# A nanobody against a clostridial DUF2325 protein

The surface covered by this nanobody consisted of a β-strand, the loops at either end of it and parts of the neighbouring helices. It belonged to a DUF2325 domain-containing protein from Clostridia.

Target sequence: MSIVIVGGHDRMSKDYIKVCKKYNCKAKVFTQMETGLRDKIGSPDAVILLTDVVSHKLVRTAKKEADKKNITIIRNHNSTVSSLETVLKNIVNN

Starting nanobody: EVQLVESGGGLVQPGGSLTLSCAASGFTGILNQMAWYRQAPGKKRELVAGIDLGGDARYMDSVKGRFTISRDNAKNSVYLQMNSLRAEDTAVYYCATTYSRGDDWIFVWGQGTLVTVSS

A model of the two together, with the target as the first chain:
């Protein structure tokens, strides 16, 4: 399963990727606005918004792109690795 | 907690049709986005179709014109009408939804229903 994570703490980006790998999820992490962000998001299976530490513009851009591409959006206000792990368990446990 | 139960899977010949249903229980509010995903043997799970609360539907390219997603908000249910089925549509189909809990949107899966398209 491919996942895009938007928001959260920049210092934790590698930790976000690591926990996604633990659950066999391929992740891209965007904690700041970037040139070409809409293209870099691509077409993942889900977008996870980590919203307590993130710019309004970044979240809005990502949400708009995900909506346009029929991508499921998950919103989680808590940006800790343990909170993200709980979200990942819900996504992959079937 | 919210539980999703899919039904309607089965064996069908190429060119045939099936209707998948998914009902939510353990929830009395409003479900947000509802969707169907599928996972073929040896492949990653992929989004097939989604529908928002207002009824706006979106589809992956390979199913456009063949599949129709719909929802019944009064029953907290989502449906997938699958027409002109092909062997490539063989997969386990999963219902999924998000619901609001405080500021968060919580994701939940169904258990899946198998669709086999074979001669």

All structures and binding outcomes described here were computed predictions, not measurements. Residues are numbered sequentially along each chain, without an antibody numbering scheme.

Each variant carried one replacement and was compared with the reference, meaning the best design up to that point. The first reference was the starting nanobody, which the model could not place on the target with confidence.

## CDR2 and the target loop

The first variant, D52N, exchanged a carboxylate in CDR2 for an amide of similar size. Without a reliable starting pose, binder Asp52 had no contacts to assign. The replacement was predicted to strengthen binding greatly, and the variant became the reference. A defined complex emerged, although Asn52 only grazed target Asp67 and Asn70. Removing a negative charge near Asp67 may have relieved repulsion.

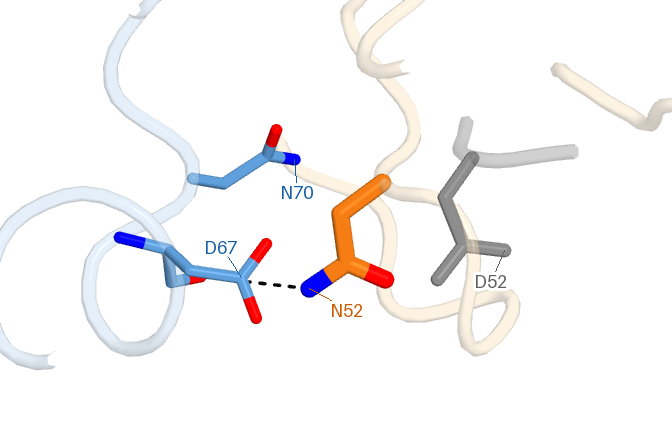
D52N beside target Asp67 and Asn70, with the old side chain in gray, the new one in orange and target residues in blue. In every panel, a dashed line is a polar contact in that particular model; the text goes by what most predictions agree on, which may be fewer bonds.

## CDR3 at the end of the strand

D104S shortened a CDR3 aspartate that lay against target Arg75, Asn76 and His77 and hydrogen-bonded to both the backbone and side chain of His77. By the model, this variant was far less likely to bind, so Asp104 stayed. No reliable pose remained. Serine probably lacked the reach and charge to reproduce the carboxylate's interactions.

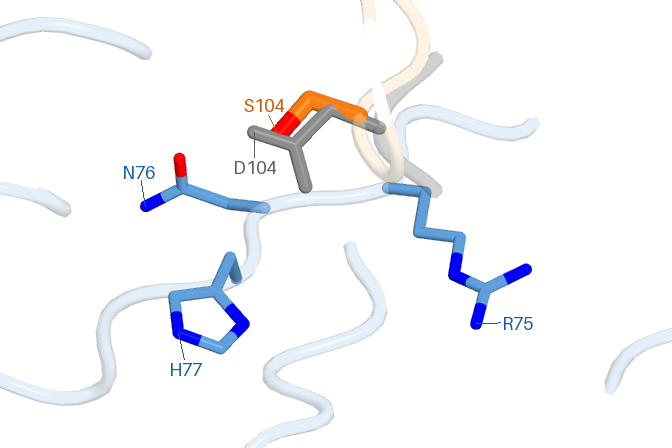
D104S with target Arg75, Asn76 and His77.

## CDR1 and CDR2 around the target loop

In CDR1, Q33D replaced a glutamine that rested on target Thr72 and hydrogen-bonded to the backbone of Ile71, Thr72 and Ile73. Predicted binding weakened sharply, and the replacement was dropped. The model no longer settled on a complex. A glutamine amide both donates and accepts hydrogen bonds, whereas the shorter, charged aspartate only accepts them, which likely suited this stretch of backbone poorly.

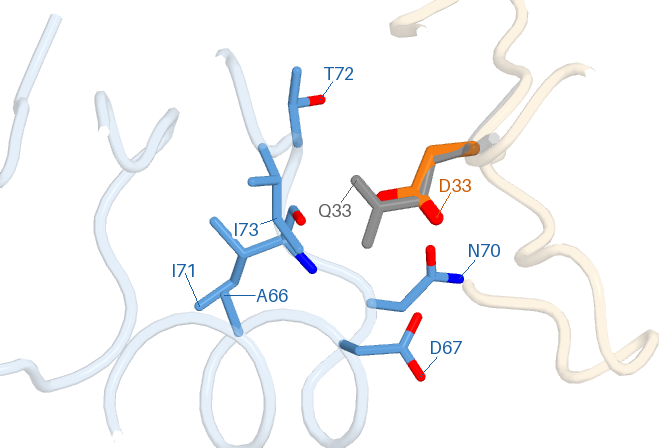
Q33D laid onto the reference pose, near target Ala66, Asp67 and Asn70 through Ile73.

N52K put a long, positive side chain where the binder's asparagine had lightly touched target Asp67 and Asn70. The model rated the variant much less likely to bind, and Asn52 was retained. Although lysine might have been expected to pair with Asp67, no dependable pose was found. With both aspartate and lysine faring poorly, the site appeared to prefer a compact, neutral group.

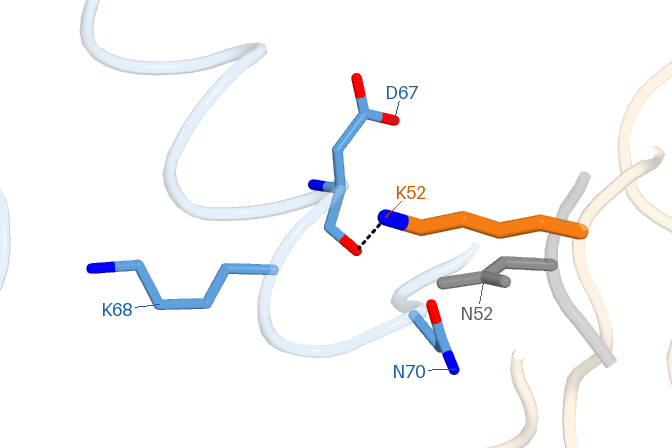
N52K with target Asp67, Lys68 and Asn70.

Q33L substituted a hydrocarbon side chain for the binder glutamine that bonded to the target backbone from Ile71 to Ile73. It was predicted to weaken binding severely and was not kept. The nanobody again lacked a convincing placement. Neither leucine nor aspartate can donate a side-chain hydrogen bond, suggesting that this position depended on the glutamine amide.

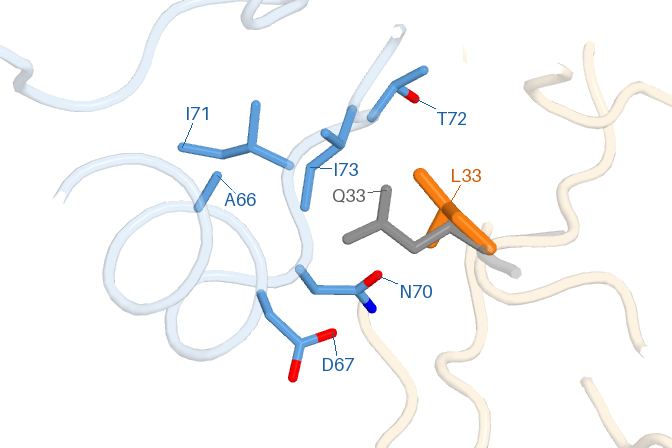
Q33L superimposed on the reference pose, near target Ala66, Asp67 and Asn70 through Ile73.

G50P introduced a ring at a CDR2 glycine whose backbone hydrogen-bonded to target Asn70. A large gain in predicted binding followed, making D52N+G50P the reference. Pro50 kept the bond and also packed against Asn70. Meanwhile, binder Gln33 traded its bonds to the backbone of target Ile71 and Ile73 for bonds to the Asn70 backbone and Thr72 side chain. Proline restricts backbone motion, so it may have steadied this region while adding contact surface.

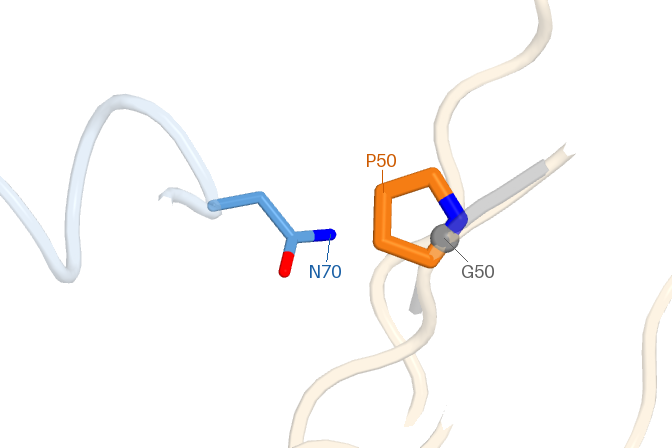
G50P beside target Asn70.

## CDR3 near target Arg75 and His77

D103Q removed the charge from a binder residue that hydrogen-bonded through its backbone to target Arg75. Predicted binding was essentially unchanged, and the reference stood. Gln103 preserved the bond and added packing against target His77, a contact that brought no evident benefit.

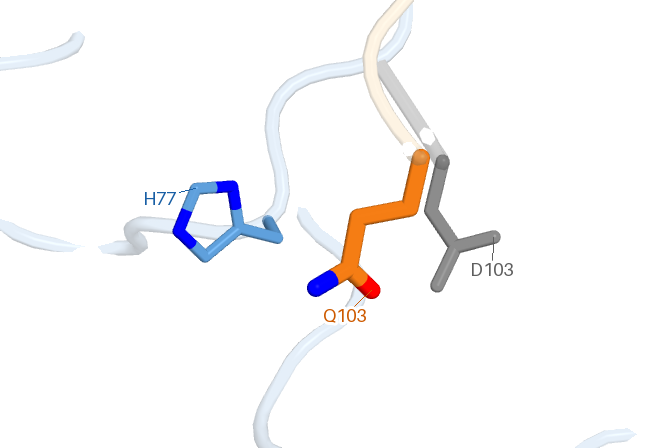
D103Q beside target His77.

D103S placed a small hydroxyl side chain at the same position, where aspartate's backbone had engaged target Arg75. By the model, the variant was about as likely to bind as the reference, which kept Asp103. Ser103 merely brushed target Arg75 and His77, without the hydrogen bond. Unlike its neighbour Asp104, this binder residue seemed to contribute little.

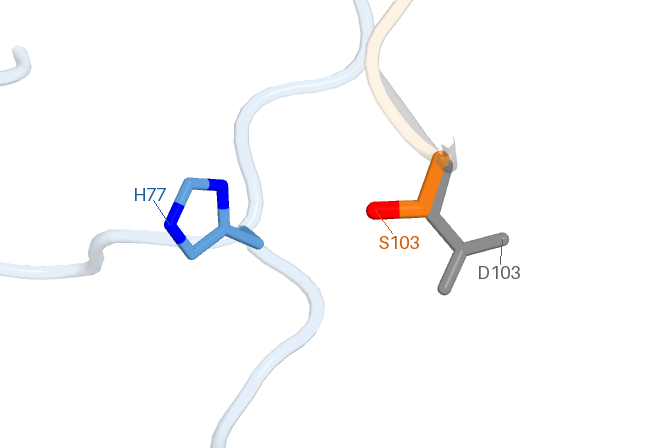
D103S beside target His77.

## CDR2 around target Asn70

Binder Arg58 hydrogen-bonded to the backbone of target Lys69 and Asn70, and R58W exchanged it for a bulky aromatic residue. The replacement was predicted to weaken binding and was set aside. Trp58 lost those bonds and made only glancing contact with Asn70. A rigid indole probably could not reach the backbone carbonyls as arginine's flexible, donor-rich side chain had.

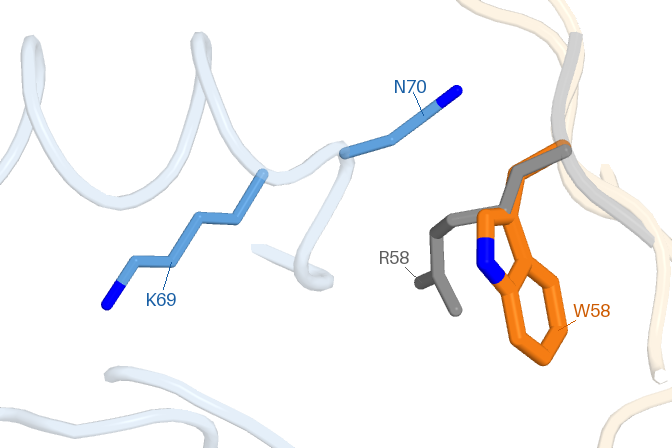
R58W with target Lys69 and Asn70.

A57T enlarged a binder alanine that only just reached target Asn70. The model judged this variant more likely to bind, and D52N+G50P+A57T became the reference. Thr57 touched Asn70 just as lightly, so the contacts did not explain the gain.

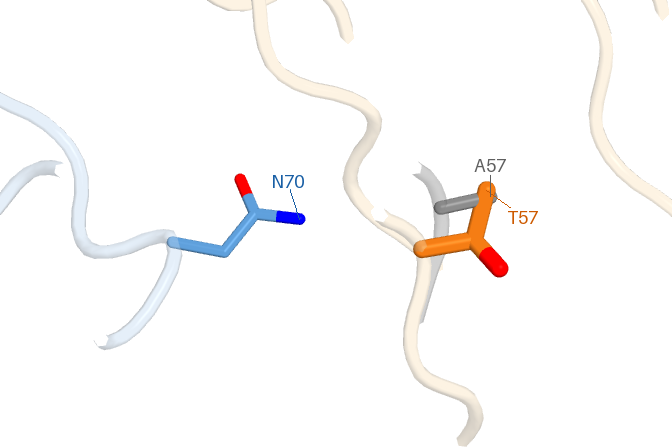
A57T beside target Asn70.

P50G restored glycine in place of the binder proline that packed against target Asn70 and bonded to it through the backbone. Binding was predicted to weaken, and Pro50 stayed. Gly50 scarcely met Asn70. Binder Gln33 lost its hydrogen bonds to target Asn70 and the Thr72 side chain, returning to the backbone of Ile71 and Ile73 and packing on Ile73. This supported the idea that proline helped organize neighbouring contacts.

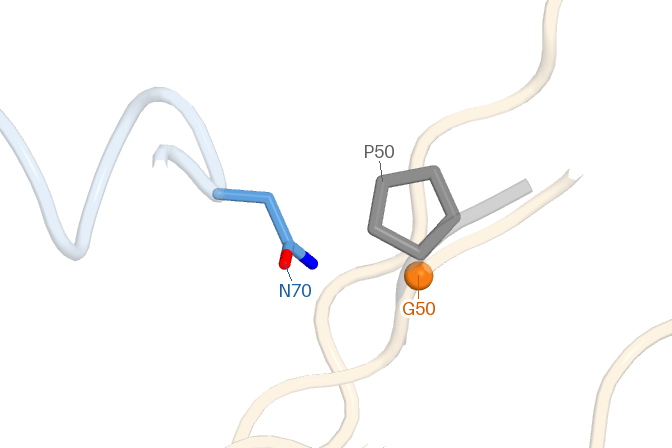
P50G beside target Asn70.

P50T replaced the same ring, seated against target Asn70, with a branched polar side chain. This variant was far less likely to bind, by the model, and was discarded. Thr50 retained the backbone bond and even added a hydrogen bond to Asn70. However, binder Asn52 stopped packing on Asn70, binder Arg58 exchanged its bond to the Asn70 backbone for packing, and binder Gln33 gained bonds to the backbone of target Ile71 and Thr72. The disturbance around Asn70 may have cost more than the new bonds supplied.

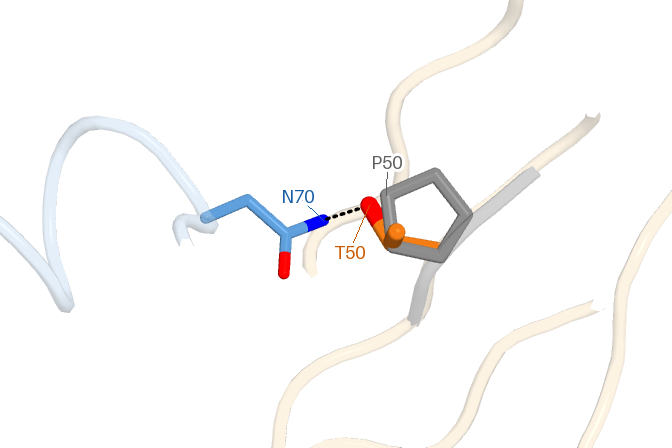
P50T beside target Asn70.

## CDR3 along the strand

W105L reduced a binder tryptophan that lay across target Lys63, Ile73, Ile74 and Arg75 and paired backbone to backbone with Arg75. The predicted effect on binding was negligible, leaving the reference unchanged. Leu105 gave up Lys63 and Ile73 but maintained the backbone bond and the packing on Ile74 and Arg75. Those remaining interactions were apparently sufficient.

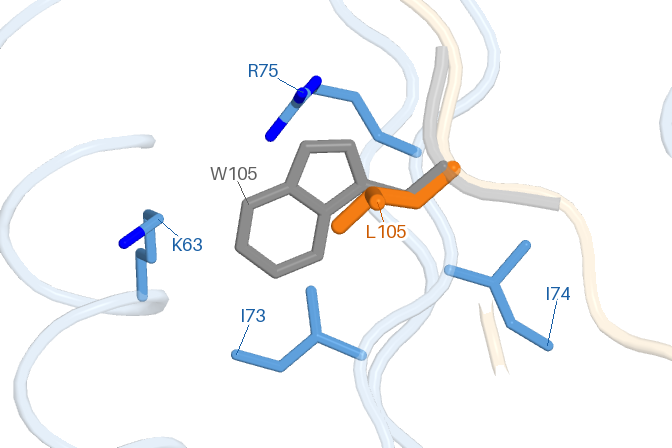
W105L with target Lys63, Ile73, Ile74 and Arg75.

## The CDR2 side of the interface

D56S altered a binder aspartate whose backbone hydrogen-bonded to target Asn70. The model found binding about equally likely, and the replacement was not carried forward. Ser56 made the same bond, consistent with a contact that did not require the carboxylate.

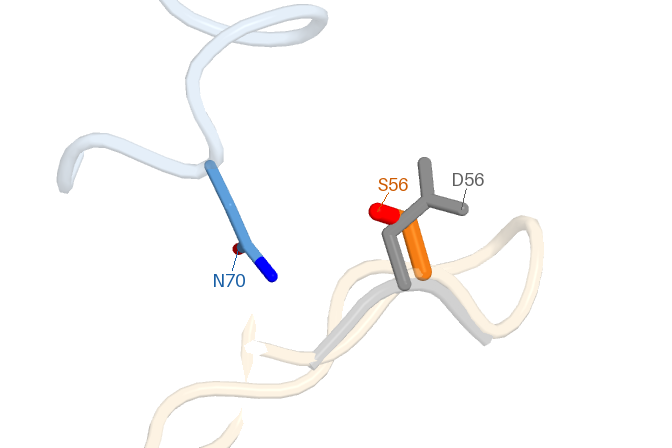
D56S beside target Asn70.

P50Y brought a large aromatic group to the site where binder Pro50 packed against and hydrogen-bonded to target Asn70. Weaker binding was predicted, so proline remained. Tyr50 still packed on Asn70 but lacked the backbone bond, and binder Gln33 shifted toward target Ile71 and Ile73 as it had with glycine. Small, polar and aromatic replacements had all rearranged nearby contacts, suggesting that proline's constrained geometry mattered more than size.

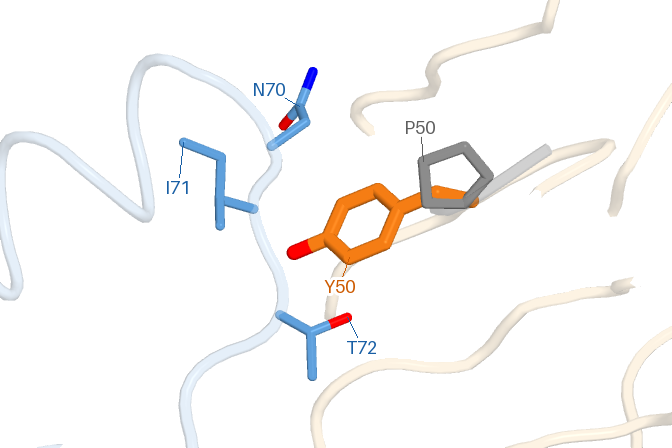
P50Y with target Asn70, Ile71 and Thr72.

## CDR3 between strand and helix

F107V shortened a binder phenylalanine that nestled against target Thr72, Ile74 and Ile91 while its backbone bonded to target Asn90. The replacement was predicted to weaken binding greatly and was not adopted. The model could no longer position the nanobody reliably. Valine, though hydrophobic, was probably too short to span the patch between strand and helix.

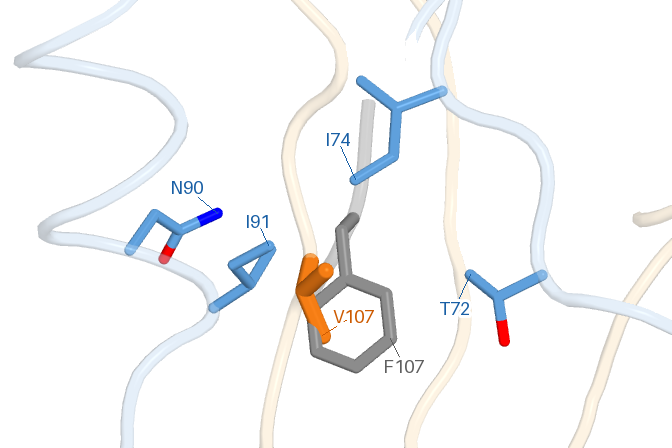
F107V laid onto the reference pose, with target Thr72, Ile74, Asn90 and Ile91.

## The whole interface

The best design overall was D52N+G50P+A57T, which had a confidently modelled interface and was predicted to be far more likely to bind than the start.

Final sequence: EVQLVESGGGLVQPGGSLTLSCAASGFTGILNQMAWYRQAPGKKRELVAPINLGGDTRYMDSVKGRFTISRDNAKNSVYLQMNSLRAEDTAVYYCATTYSRGDDWIFVWGQGTLVTVSS

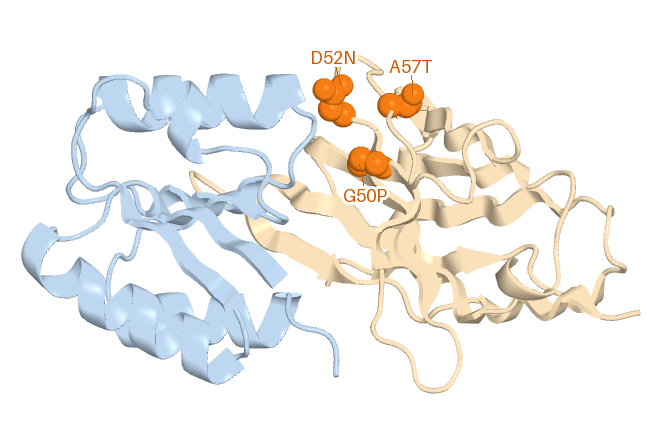
The final complex, with the target in pale blue, the binder in pale orange and side chains that differ from the start as orange spheres.

The predictions favored a binder that surrounded the target's Asn70 loop with well-placed polar groups. These were glutamine at binder position 33, neutral asparagine at 52 and arginine at 58, supported by proline at 50. Threonine was preferred to alanine at 57 for reasons that remained unclear. In CDR3, the model favored aspartate at 104 against target His77 and a large aromatic side chain at 107 against target Ile74 and Ile91. The binder's framework residues Arg45 and Trp109 also contacted target Asn93 and Asn90, respectively, but were never varied.

Binder positions 56, 103 and 105 tolerated the replacements tried. The predictions argued against placing a charge at 52, removing the hydrogen-bonding reach of 33 or 58, shrinking 104 or 107, and giving up Pro50, even in exchange for an extra hydrogen bond.